Nanobody replacements against a DUF4142 domain protein

The target is a DUF4142 domain-containing protein from Bacteroidales.

Target sequence: MKKFLFLTVALFTMSVSFSFAQTKAEIQASVDRNAKLQKLCAKQPKETGVSDVDAYVSGVYKAAIASLKSSELLHNLYYRQIGETKDGVTDANSNQPTVEELVALGETLTEEAASIAKAGKGAEAAIKSSKENKNPLKAVKIATAIGFTTDVYPILVEESSARISIIKKMIETAKSAKM

Starting nanobody (numbered sequentially, like the target, without an antibody scheme): QVQLVESGGGLVQPGGSLRLSCAASGSINPLSSNGWYRQAPGKQRELVAHISLSGLLNYADSVKGRFTISRDNAKNTVYLQMNSLKPEDTAVYYCNEHVRESYGRTIPTDSEDSSWGQGTQVTVSS

Modelled complex:
């Protein structure tokens, strides 16, 4: 009886520690994706004058900006939750996040995943209009703008999915601590 | 390439106020975090105030309640309102723009990811 209880407590604490290490690795991967996104988005794409291309590129860019901000908040909430500092710094609000804060971010992340998927639907029209372009003076601008979306959009999709998994784990952790 | 120009420094009596401005020129980066750092003679550069990409604020303990960082993205300008100034606030103040995720505690040294102004002198003289 005592040996079984001690073994189950040890397995539980080991499982919880493994889960924290896995989530921390997922947060680091999110930080790395965000660094890449920030570099790609450092310069706003110039308008090409082809409306389907410009609408698609603008939609992807706006989704990227929103995603970068929401992911920064996710990282801040994670380090607050585990009581650790990022780069030796605790945010001005160092309190553990409430379940309500985490749920609110989870709703935002879910809405952003839908917006990212919607932004991607503009790709077909943008590609068609780029192939129909008869103005050689626009060709380089169009290629540059489409290239931007080709670099950015896959990262957005990966980040949007990863963030949903992370925030669900964080909400579960917060609910368990509350009992 | 972004160039940062600080202004608003000067000589002020203890208890006085100054407002520092940091105007960015060149390409606007809506994804940057911004900070004010200071370096007194013979001391290491230190964080004063930081505003993150999403608007999270961080202050050095020595300035909390006295200093306020703000950012006007439409004007591409970052401000530091400095109230209740003390002689120990005397330093060269530098603004920074950093395009990697940062909460301000790590002084950015990689020139690829950060830009620094030339600094503005603040002297609080009794």
């Amino acid at each position: 009886m005592k040996k079984f209880l001690f073994l189950t407590v040890a397995l539980f604490t080991m499982s919880v520690s493994f889960s924290f290490a896995q989530t921390k690795a997922e947060i680091q991967a999110s930080v790395d994706r965000n660094a890449k996104l920030q570099k790609l988005c450092a310069k706003q794409p110039k308008e090409t004058g082809v409306s389907d291309v410009d609408a698609y590129v603008s939609g992807v860019y706006k989704a990227a900006i929103a995603s970068l901000k929401s992911s920064e908040l996710l990282h801040n909430l994670y380090y607050r939750q585990i009581g650790e500092t990022k780069d030796g710094v605790t945010d001005a609000n160092s309190n553990q996040p409430t379940v309500e804060e985490l749920v609110a971010l989870g709703e935002t992340l879910t809405e952003e995943a839908a917006s990212i998927a919607k932004a991607g639907k503009g790709a077909e029209a943008a590609i068609k209009s780029s192939k129909e372009n008869k103005n050689p003076l626009k060709a380089v601008k169009i290629a540059t703008a489409i290239g931007f979306t080709t670099d950015v959009y896959p990262i957005l999709v990966e980040e949007s999915s990863a963030r949903i998994s992370i925030i669900k784990k964080m909400i579960e952790t917060a609910k368990s601590a509350k009992m | 390439q972004v160039q940062l120009v600080e202004s608003g420094g000067g000589l002020v009596q203890p208890g006085g106020s100054l407002r520092l401005s940091c105007a960015a020129s060149g390409s606007i980066n809506p994804l940057s975090s911004n900070g004010w750092y200071r370096q007194a003679p013979g001391k290491q550069r230190e964080l004063v105030a930081h505003i993150s990409l999403s608007g999270l604020l961080n202050y050095a303990d020595s300035v909390k309640g006295r200093f306020t960082i703000s950012r006007d993205n439409a004007k591409n300008t970052v401000y530091l309102q400095m109230n209740s100034l003390k002689p120990e606030d005397t330093a060269v103040y530098y603004c920074n723009e950093h395009v990697r995720e940062s909460y301000g505690r790590t002084i950015p040294t990689d020139s690829e990811d950060s830009s620094w102004g030339q600094g503005t002198q603040v002297t609080v003289s009794s």

None of these binders has been made or assayed, so every structure and binding effect is a computed prediction.

1. Q: The starting nanobody is the first template, the design to beat. What follows from changing its CDR3 glutamate 101 to arginine?

A: The replacement is expected to enhance affinity, and becomes part of the template. Glu101 hydrogen-bonded to target Gln38 and His75, but also lay against target Glu72, a like charge. Arg101 only grazes Gln38, while neighbouring binder Arg100 gains a hydrogen bond to Gln38 and a salt bridge with Glu72. The benefit probably comes from relieving repulsion and letting the loop resettle.

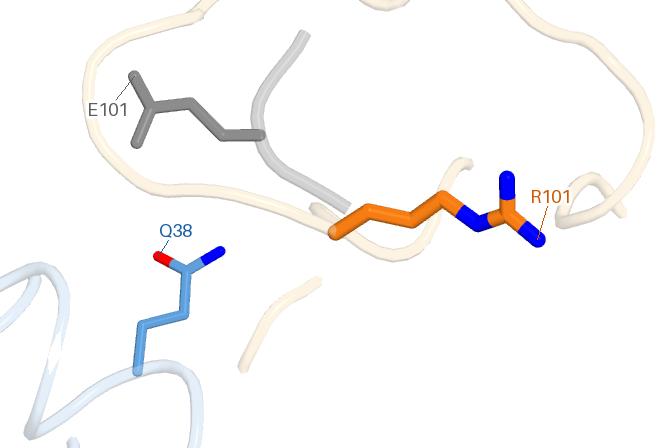
Glutamate 101 to arginine beside target Gln38, with the old side chain gray, the new one orange and target residues blue. Each close-up shows one of several predicted models, with close polar atoms joined by dashes; the text counts only contacts that most of the models share.

2. Q: How does the template respond to serine 102 to leucine and isoleucine 107 to serine, both in CDR3?

A: The pair is expected to reduce affinity and is dropped. Leu102, like the serine, only brushes the target, and Ser107 gives up a faint touch on target Thr90. Binder Arg100 loses its side-chain bonds to target Gln38 and Glu72, which suggests a disturbed loop, though either replacement could be responsible.

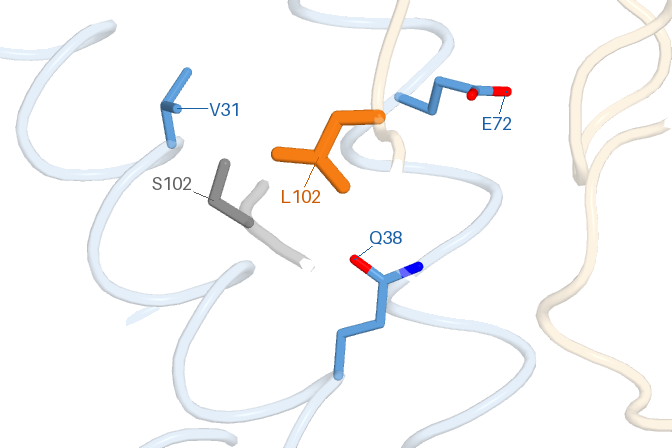
Serine 102 to leucine, with target Val31, Gln38 and Glu72.

3. Q: What happens on changing CDR3 tyrosine 103 to glycine?

A: Affinity is expected to fall, so the template stands. Tyr103 packed against target Val31, Asn34, Ala35, Leu68 and His75, and hydrogen-bonded to His75 and the backbone of Ser71 and Glu72. Glycine scarcely reaches Ala35, and binder Arg100 loses its salt bridge. Removing the ring probably leaves this helical surface uncovered.

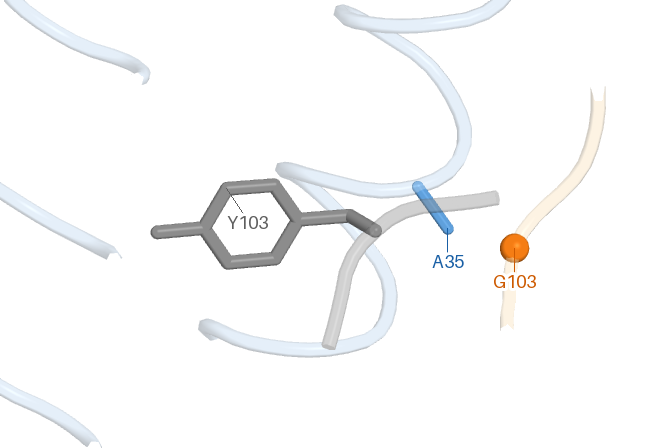
Tyrosine 103 to glycine near target Ala35.

4. Q: Suppose tyrosine 103 to glycine is paired with CDR2 leucine 53 to phenylalanine?

A: Affinity is expected to stay about level, and the template is retained. Gly103 again forfeits the tyrosine's contacts. However, where Leu53 packed only on target Lys69, Phe53 also covers Leu68 and Glu72. Since the glycine alone was unfavorable, the broad phenylalanine ring appears to make up the deficit.

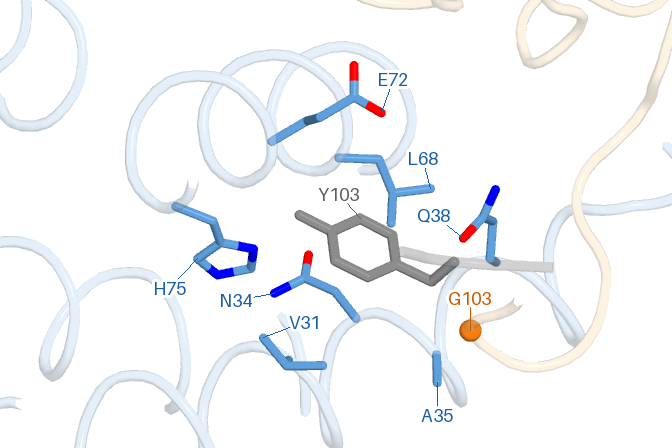
Tyrosine 103 to glycine, with target Val31, Asn34, Ala35, Gln38, Leu68, Glu72 and His75.

5. Q: What comes of proline 30 to leucine in CDR1, tyrosine 59 to valine in CDR2 and glycine 104 to tryptophan in CDR3?

A: These are expected to reduce affinity sharply, and none is kept. Pro30's packing on target Ile65 gives way to a glancing contact with Tyr61, and Val59 loses the tyrosine's hold on target Ala92. Trp104, despite its bulk, only skims target Thr90. Binder Arg100 also loses its salt bridge. The cost cannot be assigned to any single replacement.

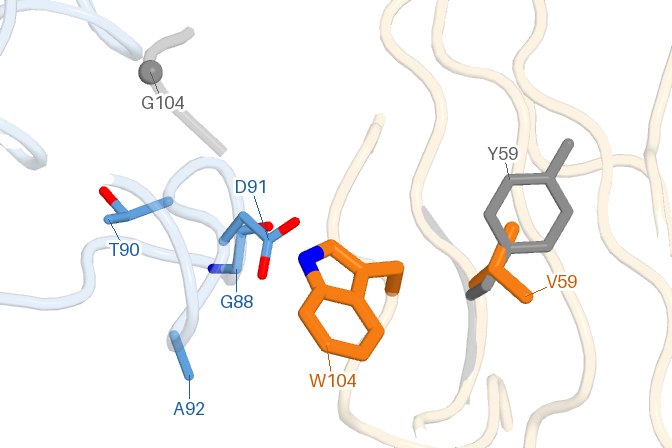
Glycine 104 to tryptophan and tyrosine 59 to valine, with target Gly88, Thr90, Asp91 and Ala92.

6. Q: How does CDR2 take serine 54 to aspartate, leucine 56 to isoleucine and tyrosine 59 to threonine?

A: A large drop in affinity is expected, leaving the template unchanged. Ser54 hydrogen-bonded to target Glu72, Leu56 packed on Glu72 and Asn76, and Tyr59 rested on Ala92. The variant has no reliable modelled placement, so its contacts are unknown. Aspartate would plausibly repel Glu72, but the other replacements may also contribute.

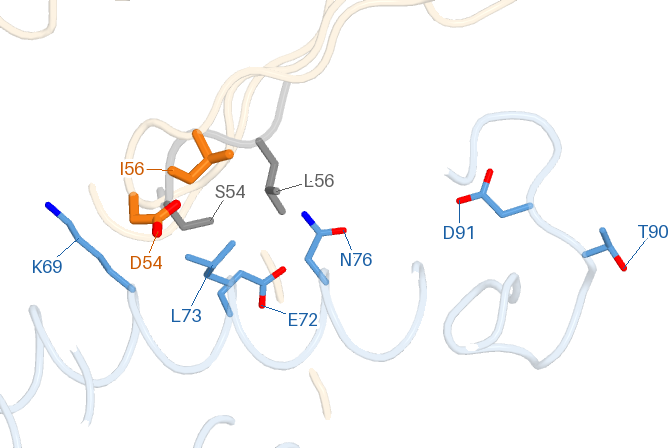
Serine 54 to aspartate and leucine 56 to isoleucine, with target Lys69, Glu72, Leu73, Asn76, Thr90 and Asp91.

7. Q: What is the effect of leucine 53 to phenylalanine, with arginine 100 to asparagine and arginine 105 to tyrosine in CDR3?

A: Together they are expected to enhance affinity, and all three enter the template. Phe53 again spreads across target Leu68, Lys69 and Glu72. Tyr105 packs on Val89 in a target loop, where the arginine had no lasting contact. Asn100 keeps a backbone hydrogen bond to target Gln38 but surrenders the salt bridge, which is evidently dispensable here. Added aromatic packing may explain the gain, although the individual shares are unknown.

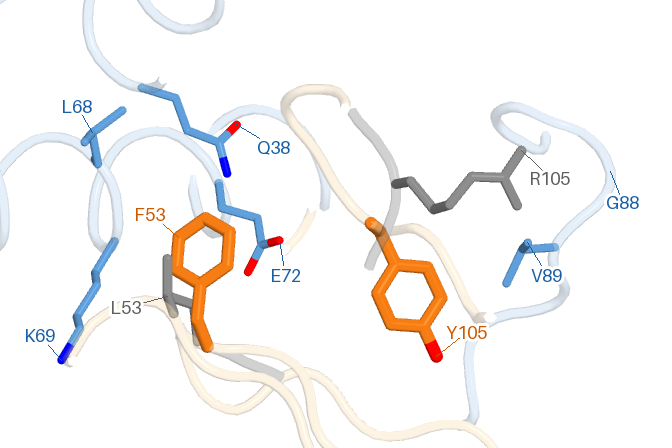
Leucine 53 to phenylalanine and arginine 105 to tyrosine, with target Gln38, Leu68, Lys69, Glu72, Gly88 and Val89.

8. Q: How do phenylalanine 53 to tryptophan, serine 102 to threonine and tyrosine 103 to arginine fare?

A: The set is expected to reduce affinity greatly and is discarded. Trp53 trades target Leu68 for Gln38 and adds a hydrogen bond to Glu72, while Thr102 remains marginal. Arg103 loses the tyrosine's extensive packing and brings a positive charge close to target Lys86, making it the likeliest cause.

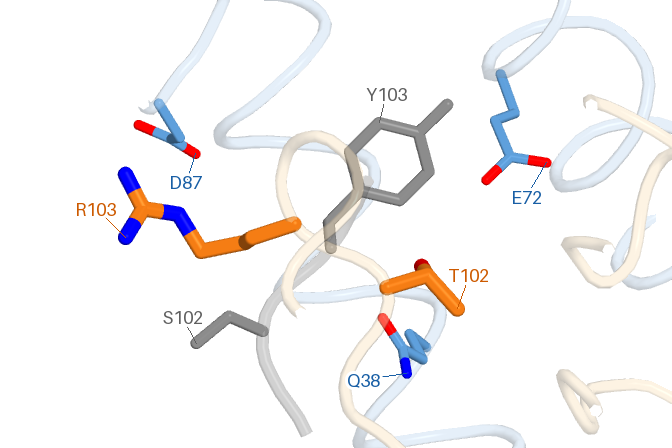
Tyrosine 103 to arginine and serine 102 to threonine, with target Gln38, Glu72 and Asp87.

9. Q: What if tyrosine 103 to arginine accompanies CDR2 serine 52 to tyrosine?

A: Much weaker binding is expected, so the template holds. Tyr52 packs on target Glu72 but loses the serine's hydrogen bond to it. Arg103 retains only packing on target Val31. With no close approach to Lys86 this time, lost tyrosine contacts are a more consistent explanation for both arginine variants than repulsion, though neither tests arginine alone.

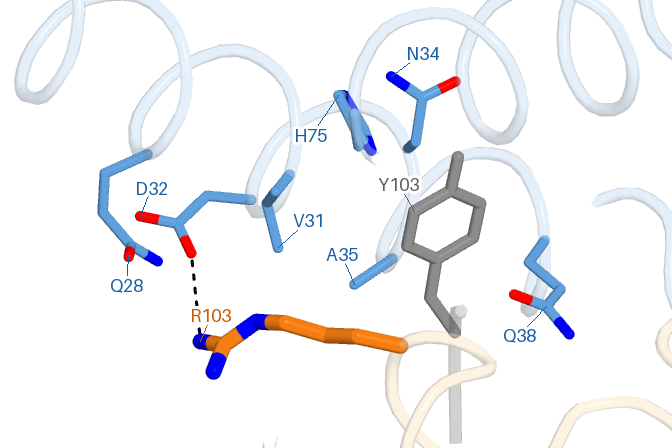
Tyrosine 103 to arginine, with target Gln28, Val31, Asp32, Asn34, Ala35, Gln38 and His75.

10. Q: Where do phenylalanine 53 to valine, asparagine 100 to glycine and tyrosine 103 to glycine lead?

A: They are expected to reduce affinity steeply and are not adopted. Val53 reaches only target Lys69, and Gly103 makes no stable contact. Gly100 preserves the backbone hydrogen bond to target Gln38, which needs no side chain. Two aromatic rings are gone with nothing comparable in their place, probably costing too much packing.

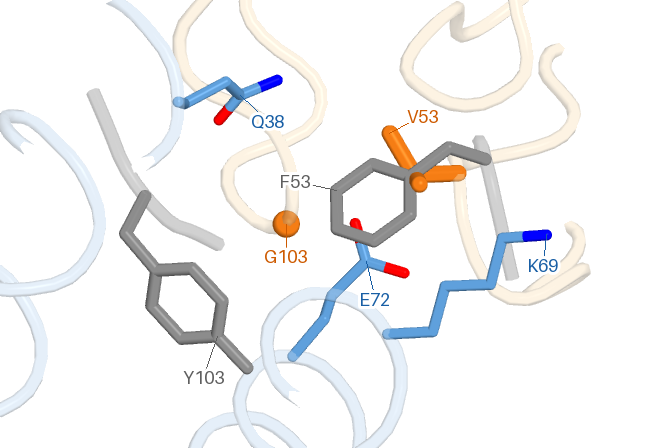
Tyrosine 103 to glycine and phenylalanine 53 to valine, with target Gln38, Lys69 and Glu72.

11. Q: And phenylalanine 53 to valine with glycine 104 to asparagine?

A: Here too a large loss of affinity is expected, and the template stays. Val53 again abandons target Leu68 and Glu72, and Asn104 loses even the glycine's light contacts. Binder Ser54 and Leu56 leave target Leu73, though CDR2 gains contacts with target Asp91. Valine seems too short for position 53, but the asparagine may share the blame.

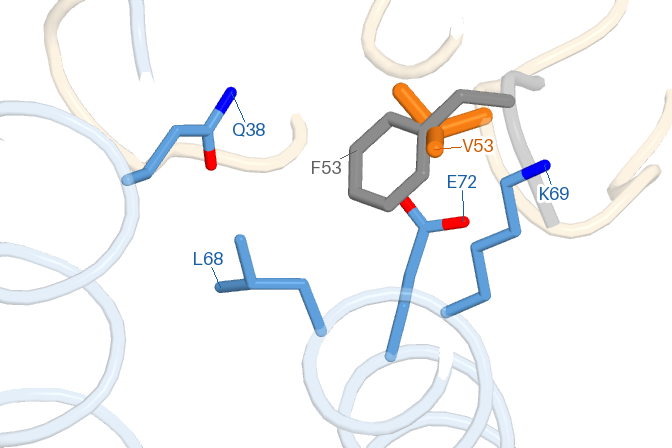
Phenylalanine 53 to valine, with target Gln38, Leu68, Lys69 and Glu72.

12. Q: What does CDR2 leucine 57 to isoleucine do?

A: It is expected to leave affinity essentially unchanged, so the template keeps leucine. Both residues form a backbone-to-backbone hydrogen bond with target Ala92, and isoleucine adds some packing there. The main chain appears to do the important work at this position.

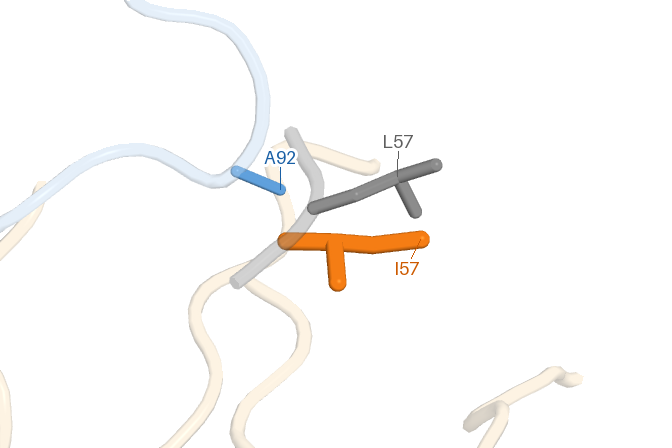
Leucine 57 to isoleucine beside target Ala92.

13. Q: What results from tyrosine 103 to glycine together with glycine 104 to isoleucine?

A: This pair is expected to enhance affinity and joins the template. Gly103 sheds the ring's packing but hydrogen-bonds through its backbone to target Gln38 and His75. Ile104 packs on target Val31, Tyr79 and Lys86, where Gly104 made no real packing contact. Binder Ser102 gains a backbone bond to Gln38 as Asn100 loses one, and Tyr105 reaches target Glu72. Given round 3, the replacements probably cooperate, with flexible glycine letting the loop seat its new hydrophobic neighbour.

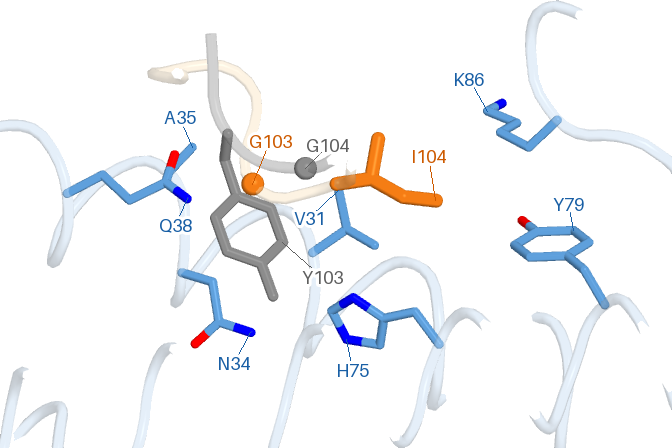
Tyrosine 103 to glycine and glycine 104 to isoleucine, with target Val31, Asn34, Ala35, Gln38, His75, Tyr79 and Lys86.

14. Q: How does the template handle phenylalanine 53 to serine, serine 54 to arginine and isoleucine 104 to serine?

A: Affinity is expected to fall heavily, and the replacements are rejected. No dependable binding arrangement emerges. The serines remove two hydrophobic side chains that packed around target Leu68 and Val31. Arginine could complement target Glu72 in charge, but may be too bulky where Ser54 sat against Lys69, Glu72 and Leu73. These possible causes cannot be separated.

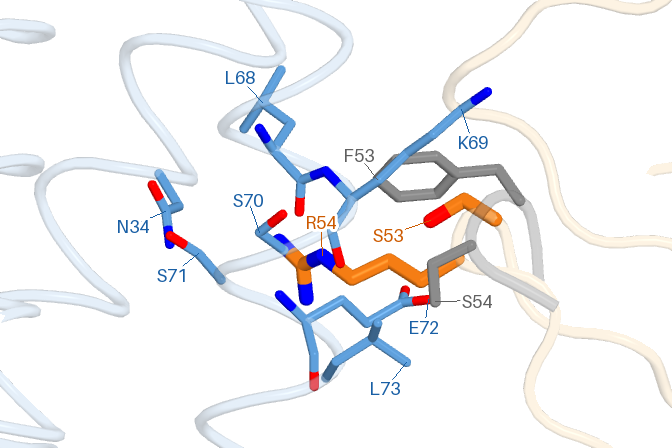
Serine 54 to arginine and phenylalanine 53 to serine, overlaid on the template's pose, with target Asn34 and Leu68 through Leu73.

15. Q: What about CDR1 leucine 31 to methionine, with leucine 56 to glutamate and glycine 103 to glutamate?

A: The combination is expected to reduce affinity severely, so the template persists. Its position on the target is too uncertain to assign contacts. Leu31 had packed on target Gln38, Cys41, Ile65 and Leu68. Glutamate at 56 would put negative charge beside target Glu72, and at 103 might hinder the backbone's approach to Gln38 and His75. Methionine's own effect is unresolved.

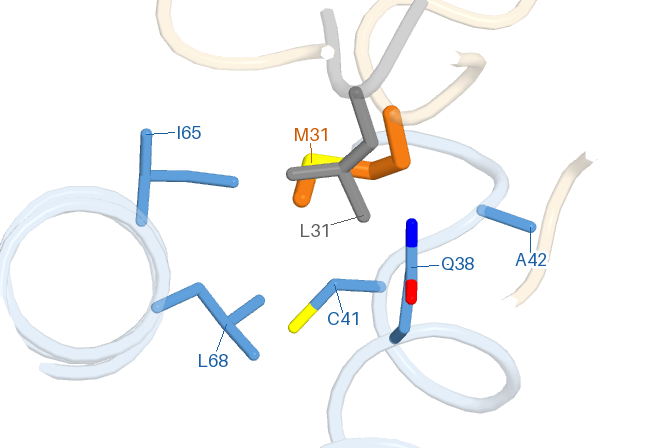
Leucine 31 to methionine, with target Gln38, Cys41, Ala42, Ile65 and Leu68.

16. Q: What does leucine 56 to glycine do by itself?

A: It is expected to reduce affinity substantially and is not kept. Leucine's packing on target Glu72, Leu73 and Asn76 disappears, and the nanobody shifts. Binder Ser54 leaves Leu73, while binder Asn58 and Ser102 lose hydrogen bonds to target Thr90 and Gln38, respectively. Such widespread effects from one replacement suggest that Leu56 steadies the whole interface.

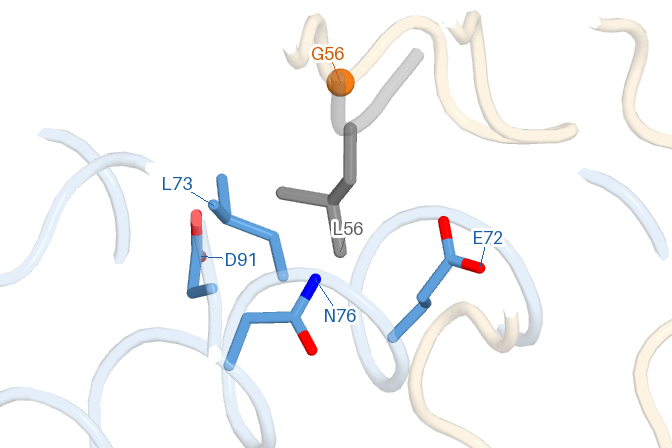
Leucine 56 to glycine, with target Glu72, Leu73, Asn76 and Asp91.

The best design is the template from round 13, which has a confidently modelled interface and is expected to bind far more strongly than the start. It carries leucine 53 to phenylalanine, arginine 100 to asparagine, glutamate 101 to arginine, tyrosine 103 to glycine, glycine 104 to isoleucine and arginine 105 to tyrosine.

Final sequence: QVQLVESGGGLVQPGGSLRLSCAASGSINPLSSNGWYRQAPGKQRELVAHISFSGLLNYADSVKGRFTISRDNAKNTVYLQMNSLKPEDTAVYYCNEHVNRSGIYTIPTDSEDSSWGQGTQVTVSS

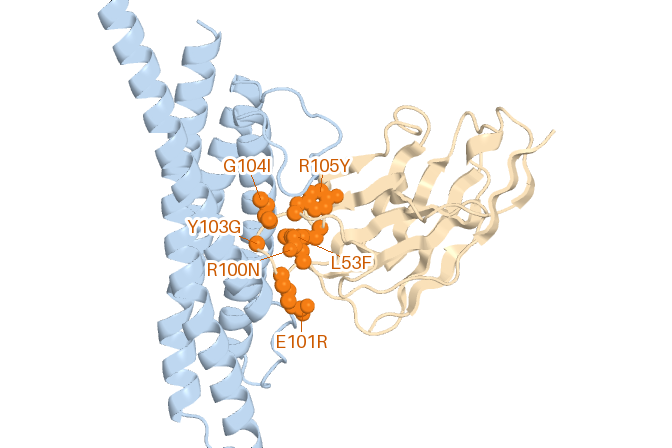
The final complex, target pale blue and binder pale orange, with side chains that differ from the start as orange spheres.

Against this target, the predictions favor hydrophobic packing along its helices, supported by hydrogen bonds. In CDR2, they favor phenylalanine at 53 over target Leu68, Lys69 and Glu72, leucine at 56 against target Leu73 and Asn76, and small hydroxyl-bearing serines at 52 and 54 for Glu72. In CDR1, Pro30 and Leu31 cover the patch around target Ile65, although neither was varied alone.

In CDR3, the preferred arrangement presents the backbone of residues 101 to 103 to target Gln38, with Gly103 followed by a hydrophobic Ile104 against target Val31, Tyr79 and Lys86. Binder Tyr105 and Ile107 cover target Val89, while binder residues 57 to 59 hold the same target loop at Thr90 and Ala92.

The predictions argue against acidic side chains near target Glu72, against shrinking binder positions 53 or 56, and against arginine at 103 in the combinations tried. They also disfavor removing Tyr103 unless new packing elsewhere makes up for it.